A tyrosine on a β-strand of Enhancer of rudimentary homolog, the target, met the starting nanobody in two ways: its backbone paired with the binder's CDR3 loop, and side chains from both CDR2 and CDR3 gathered around it. All structures and outcomes described here are computed predictions, plausible but not verified by experiment.

Target sequence: MSHTILLVQPTRRPEGRTYADYESVNECVEGVCKIYEEHLKRRNPNSPSITYGISQLFDFIDDLADLSCLVYRADTQTHQPYNKDWIKGKIYVLLRRQAQQAGK

Starting nanobody: EVQLVESGGGVVQPGRSLRLSCAASGFSISSRSMHWVRQAPGKGLEWIGNIFATGLIFYNPSLKSLVTISRDDSTNTLYLQMNSLRAEDTAIYYCARTPRGALFSPGGGGNFDYWGKGTLVTVSS

Computed backbone of the complex, before any changes:
């Protein structure tokens, strides 16, 4: 379990920079998906459910000016930075796992 | 029950230093991101900085040289050290907590789930 700090910057304007923290990388990755889901809810407030494909999520992420995280490493007492592509890779693994569980 | 209680405010002369305390109960301050925010008379909220569970600290760039955030996990207490105080530092100072996974912005308000009542600092000769 590694404390993870997420940075989200929707546009090139630095005043729009936002942060969140999570108890683990997995919770952070789920948090990114939830950010997109809230974006969809705001666009479709009358819809009873939210559905999306990974390509729509990745397009949303690609449009962000920045998406990155700091993962705490207890053994070195340092924060390791990871970029947008690394986060997308983690999302792919998460969503693939969820699709396999749903096929049971 | 979660509670945050600020203390250490008062009247202080310009150029002096002051340390504020925020006593927390109902949770461990080392498990959450903890923030200092202030509100000068007739002004909006100004974010001062935060300390993450890991001990990493972010500051408002305009205040970075004037303030230091720390915490004492054994007493569950958050601190704000302020140096070289000026009249414009007169404000009510609050400590606040964010929910896990809630976004916050250094330039604006955050999604804080608990606030203290604040402690007044008056910088006056």
């Amino acid at each position: 379990m590694s404390h993870t700090i997420l940075l989200v910057q929707p546009t090139r304007r630095p005043e729009g920079r936002t942060y969140a923290d999570y108890e683990s990388v997995n919770e952070c990755v789920e948090g990114v998906c939830k950010i997109y889901e809230e974006h969809l809810k705001r666009r479709n407030p009358n819809s009873p459910s939210i559905t999306y494909g990974i390509s729509q999520l990745f397009d949303f992420i690609d449009d962000l000016a920045d998406l990155s995280c700091l993962v705490y490493r207890a053994d070195t007492q340092t924060h390791q930075p990871y970029n947008k592509d690394w986060i997308k890779g983690k999302i792919y693994v998460l969503l693939r796992r969820q699709a396999q569980q749903a096929g049971k | 029950e979660v509670q945050l209680v600020e203390s250490g405010g008062g009247v202080v002369q310009p150029g002096r230093s002051l340390r504020l305390s925020c006593a927390a109960s109902g949770f461990s301050i080392s498990s959450r991101s903890m923030h200092w925010v202030r509100q000068a008379p007739g002004k909006g909220l100004e974010w001062i900085g935060n300390i993450f569970a890991t001990g990493l600290i972010f500051y408002n760039p305009s205040l970075k040289s004037l303030v230091t955030i720390s915490r004492d996990d054994s007493t569950n207490t958050l601190y704000l050290q302020m140096n070289s105080l000026r009249a414009e530092d007169t404000a009510i100072y609050y400590c606040a907590r964010t929910p896990r996974g809630a976004l916050f912005s250094p330039g604006g308000g955050g999604n804080f789930d608990y606030w203290g009542k604040g402690t007044l600092v008056t910088v006056s000769s």

Residues are numbered sequentially along each chain, not by an antibody scheme. Every swap was made in the binder, on the best design so far, called the parent sequence.

## Design 1: position 58

Swapping F to L at position 58 scored above the starting nanobody and was carried forward. Both side chains rested against target Y19 from CDR2, so this contact did not require an aromatic ring. The contacts did not reveal why leucine was preferred.

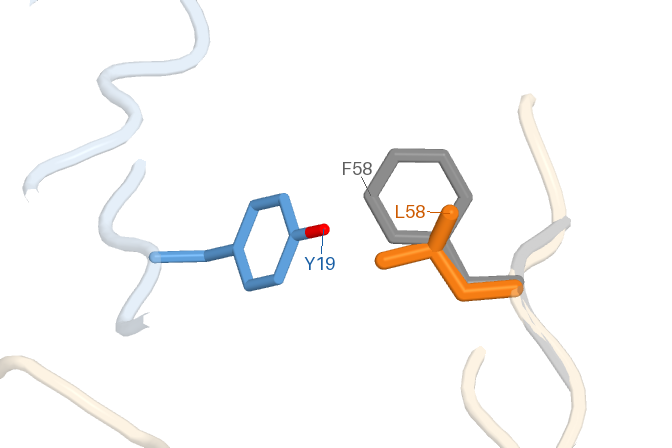
F to L at position 58 beside target Y19, with the old side chain gray, the new one orange and target residues blue. In every panel, a dashed line is a polar contact in that particular model; the discussion ignores those that don't recur across predictions.

## Design 2: position 104

With F to N at position 104, predicted affinity fell sharply. This CDR3 residue kept its backbone hydrogen bond and packing with target Y19, but binder P106 lost contact with that tyrosine, and binder S105 lost its hydrogen bond to the backbone of target R17. The phenyl ring probably supported the neighboring stretch of loop.

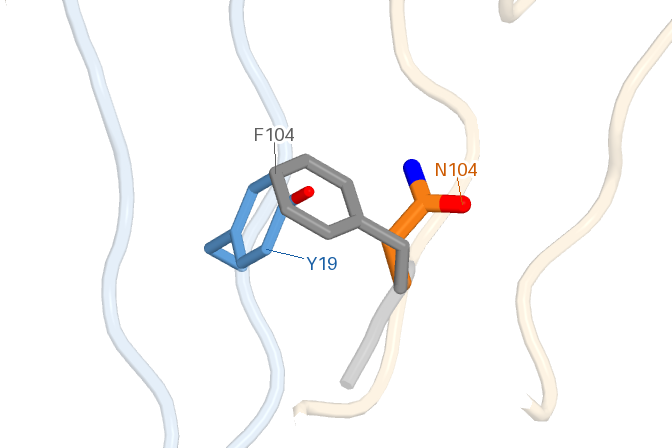
F to N at position 104, with target Y19.

## Design 3: positions 32 and 54

Together, R to Y at position 32 and T to S at position 54 outperformed the parent sequence in silico, and both were kept. In CDR1, Y32 grazed target D21, where arginine had made no stable contact. In CDR2, S54 retained the hydrogen bond to target H79 and packed against target Y72 and H79 instead of H3 and Y72.

Binder S33 gained a hydrogen bond to target D21, while binder F52 and A53 reached target Y19 and H3, respectively. This design alone could not apportion the benefit between the swaps.

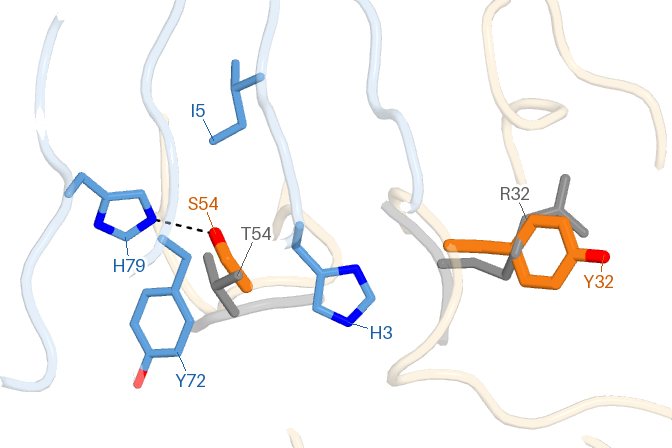
T to S at position 54 and R to Y at position 32, with target H3, I5, Y72 and H79.

## Design 4: position 100

R to P at position 100 was predicted to be damaging. The CDR3 arginine had lain against target Y22 and E23 and hydrogen-bonded to the Y22 backbone. Proline, lacking its reach and its donor groups, only brushed target D21, and binder S33 lost its hydrogen bond to that aspartate.

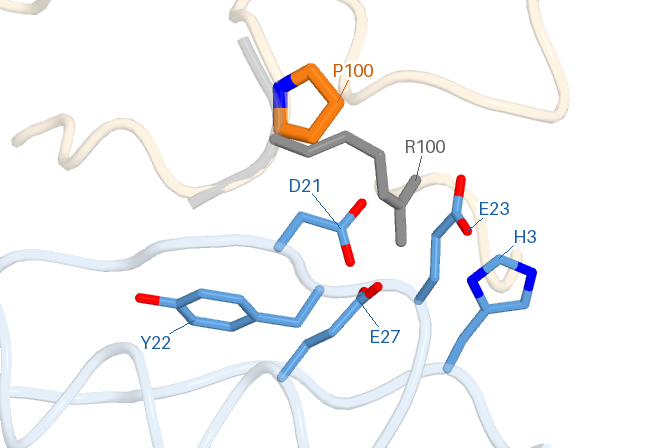
R to P at position 100, with target D21, Y22 and E23.

## Design 5: position 104

The swap of F to L at position 104 scored far below the parent sequence. Leucine preserved the backbone pairing and packing with target Y19, yet binder L103 left target I35 and binder S105 lost its bond to target R17. Since asparagine had also fared badly, the ring's size and shape seemed to matter beyond hydrophobicity alone.

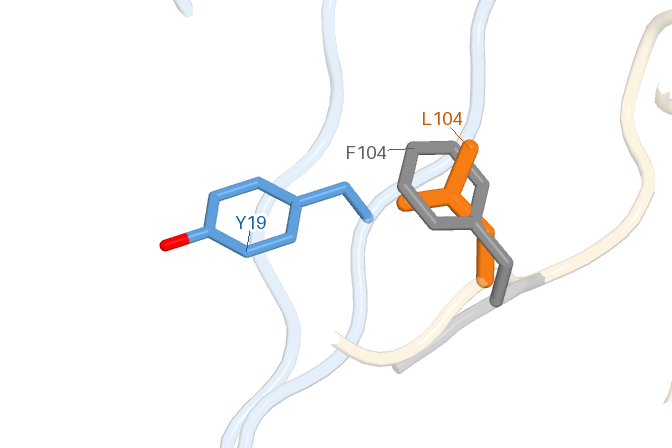
F to L at position 104, with target Y19.

## Design 6: positions 102 and 106

Combining A to G at position 102 with P to G at position 106 was expected to hurt. Residue 102 still skimmed target Y19 and A20, but G106 gave up proline's packing against Y19, and the bond from binder S105 to target R17 disappeared. Two glycines may have loosened CDR3, although neither was tested alone.

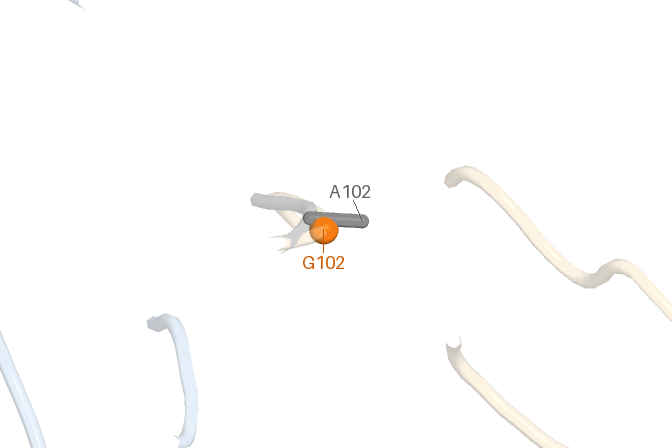
A to G at position 102, with no target residue near enough to be drawn.

## Design 7: positions 54 and 100

Predicted affinity fell with S to M at position 54 and R to H at position 100. Methionine spread across target H3, T4, I5, L70, Y72 and H79 but forfeited serine's hydrogen bond. Histidine held target E23 and lost Y22, and binder S33 no longer bonded to target D21. Broader packing apparently did not compensate for the missing polar interactions.

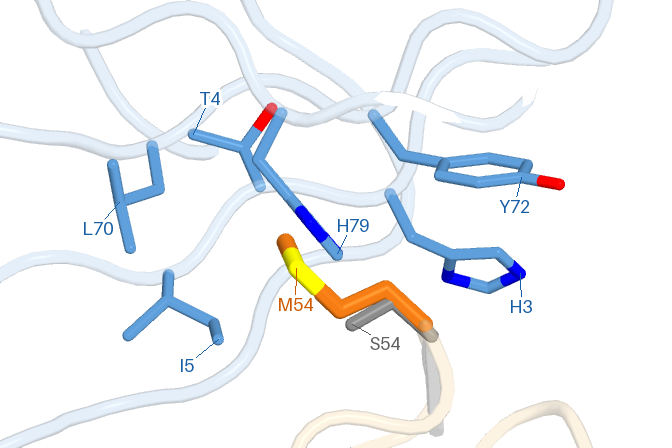
S to M at position 54, with target H3, T4, I5, L70, Y72 and H79.

## Design 8: position 52

F to M at position 52 underperformed by a wide margin in silico. The CDR2 phenylalanine had spanned target I5, Y19 and D21, whereas methionine missed Y19. Binder S33 also lost its bond to target D21, and binder L56 parted from target H79. A flat, rigid ring probably seated CDR2 better than a flexible chain.

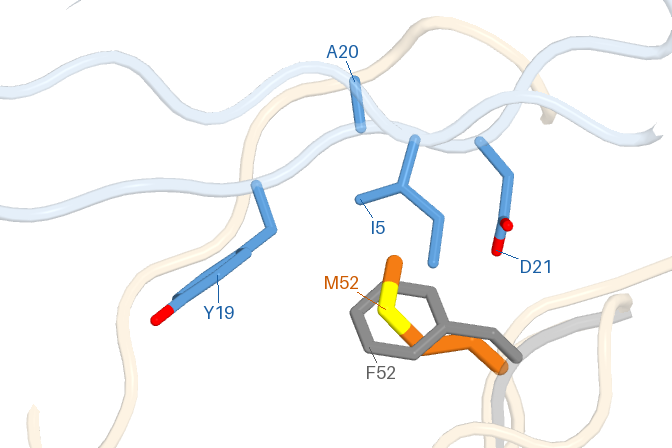
F to M at position 52, with target I5, Y19, A20 and D21.

## Design 9: positions 33 and 101

The pairing of S to D at position 33 with G to T at position 101 was predicted to be severely damaging, and the binder could not be placed reliably. Both original residues had hydrogen-bonded to target D21, G101 backbone to backbone. Repulsion between aspartates, crowding by the branched threonine, or both could have been responsible.

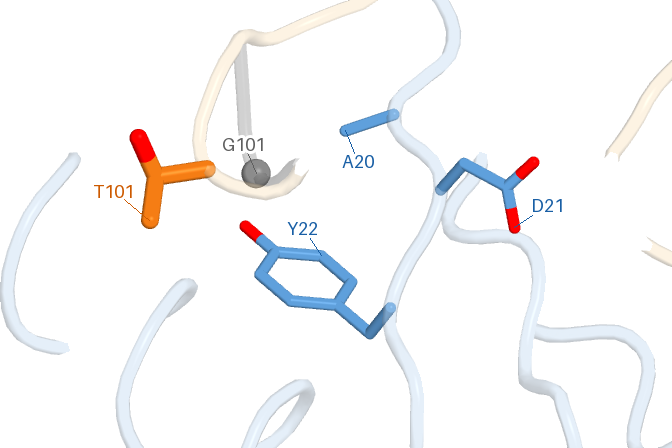
G to T at position 101, overlaid on the parent sequence's pose, with target A20, D21 and Y22.

## Design 10: position 103

L to T at position 103 scored below the parent sequence. Leucine had extended from CDR3 to target T18 on the strand and I35 on a helix. Threonine made only glancing contact with target T18, Y19 and A20, and was probably too short and polar to bridge the two elements.

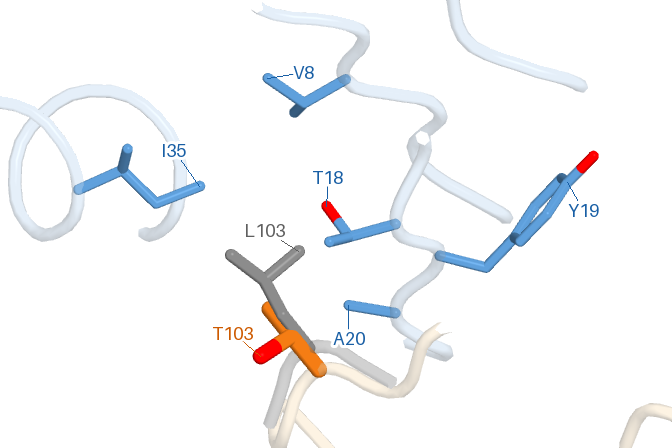
L to T at position 103, with target V8, T18, Y19, A20 and I35.

## Design 11: position 54

After S to R at position 54, predicted affinity fell steeply. Arginine leaned on target H3 and Y72 but lost serine's packing and hydrogen bond with H79. Binder L56 also left that histidine, and binder S33 and A53 lost their bonds to target D21, suggesting that the long, charged side chain displaced its neighbors.

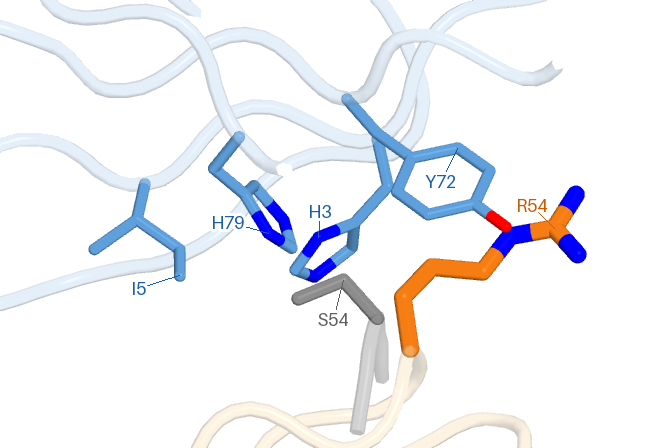
S to R at position 54, with target H3, I5, Y72 and H79.

## Design 12: position 54

S to T at position 54, which restored the starting residue, underperformed in silico. Threonine kept the hydrogen bond to target H79 and added contact with target H3, but binder L56 lost its hold on H79, perhaps because of the extra methyl group. Serine was thus favored in its own right, at least alongside binder Y32.

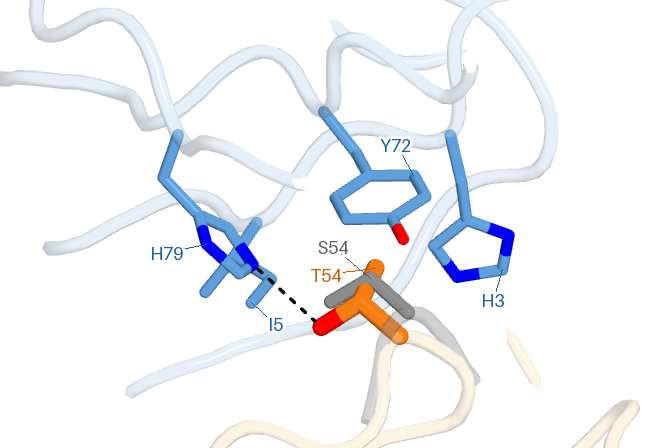
S to T at position 54, with target H3, I5, Y72 and H79.

## Design 13: position 100

Changing R to L at position 100 was expected to hurt. Leucine lay against target D21 and E23, offering these acidic residues no positive charge, and could not hydrogen-bond to target Y22. Although binder S54 gained contact with target H3, binder S33 and A53 lost their bonds to target D21.

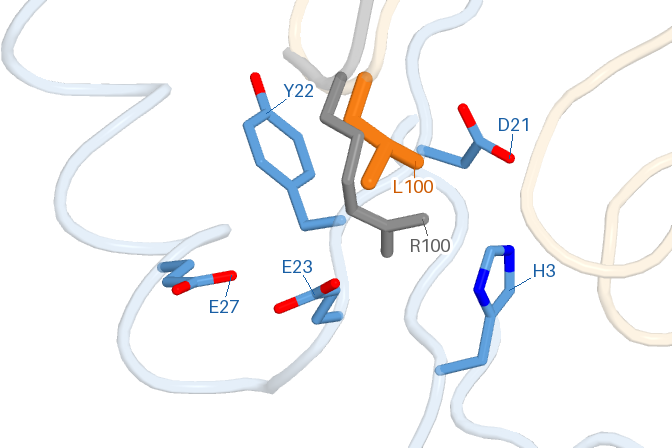
R to L at position 100, with target D21, Y22 and E23.

## Design 14: positions 100 and 106

A design carrying R to Y at position 100 and P to R at position 106 scored below the parent sequence. Tyrosine covered target H3, D21, Y22 and E23 without arginine's hydrogen bond, while R106 merely brushed target R17 and Y19. Binder S33 and S105 lost their hydrogen bonds, and binder L56 left target H79. Either swap could have caused the decline.

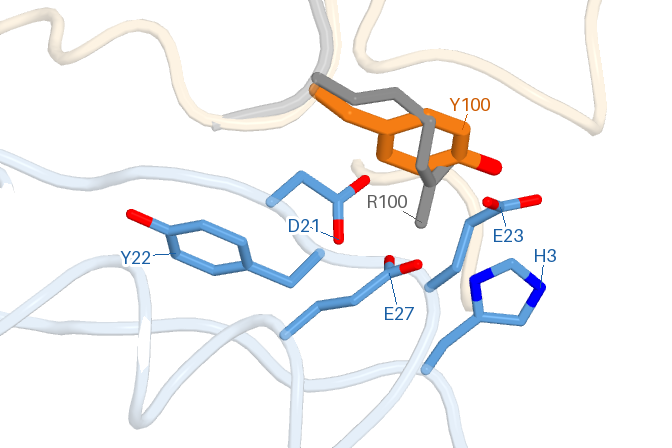
R to Y at position 100, with target H3, D21, Y22 and E23.

## Design 15: positions 54 and 56

S to T at position 54 with L to G at position 56 was predicted to be highly damaging. Threonine still bonded to target H79, but glycine surrendered leucine's packing against target I5 and H79. Binder L103 gained target Y19, while binder S33 lost its hydrogen bond and A53 left target H3. Threonine alone had cost less, which pointed to the missing CDR2 leucine as an added penalty.

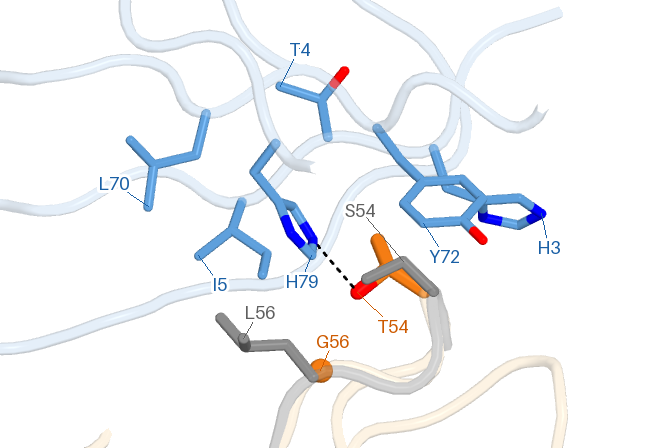
S to T at position 54 and L to G at position 56, with target H3, I5, Y72 and H79.

## Design 16: position 52

With F to K at position 52, the design scored far below the parent sequence and yielded no trustworthy placement on the target. Lysine presumably could not replace the ring's packing across target I5, Y19 and D21, and its charge may have been costly to bury even near an aspartate.

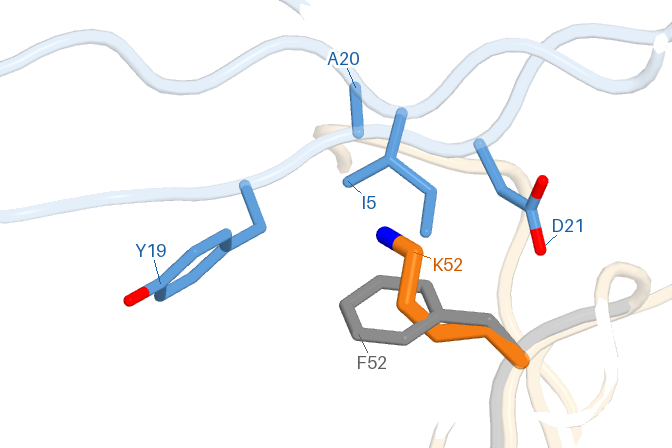
F to K at position 52, overlaid on the parent sequence's pose, with target I5, Y19, A20 and D21.

## Design 17: position 98

Predicted affinity rose with T to L at position 98, and the swap was kept. Neither residue made a lasting target contact from this CDR3 position, and binder S33 now packed against target D21 instead of hydrogen-bonding to it. The contacts did not explain the gain, though leucine may have steadied the loop from within.

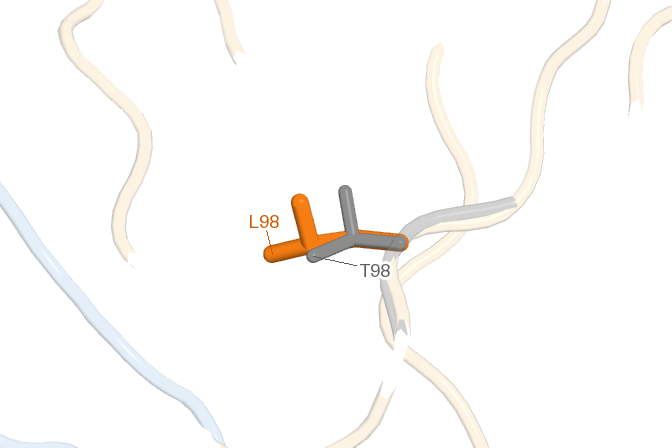
T to L at position 98, with no target residue near enough to be drawn.

## The resulting nanobody

Design 17 was the best overall and scored far above the starting nanobody. It carried R to Y at position 32, T to S at position 54, F to L at position 58 and T to L at position 98, and its interface was modelled with confidence.

Final sequence: EVQLVESGGGVVQPGRSLRLSCAASGFSISSYSMHWVRQAPGKGLEWIGNIFASGLILYNPSLKSLVTISRDDSTNTLYLQMNSLRAEDTAIYYCARLPRGALFSPGGGGNFDYWGKGTLVTVSS

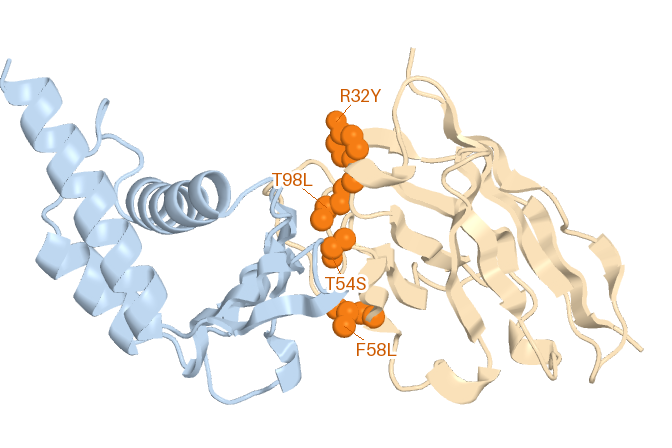
The final complex, with the target pale blue, the binder pale orange and side chains that differ from the start as orange spheres.

The predictions favored a CDR3 that paired with the target strand, backbone to backbone, through binder G101 at target D21 and binder F104 at target Y19. Phenylalanine was strongly preferred at 104, with leucine at 103 reaching target I35, proline at 106 against target Y19, and arginine at 100, which formed a salt bridge with target E23 in the final model.

In CDR2, they favored phenylalanine at 52 across target I5, Y19 and D21, a small serine at 54 bonded to target H79, and leucines at 56 and 58 for nonpolar packing. They disfavored replacing the rings at 52 or 104, enlarging residue 54, removing the arginine at 100 and shortening residue 103. Paired swaps also argued, less directly, against glycine at 56 or 106 and against adding negative charge at 33 together with bulk at 101.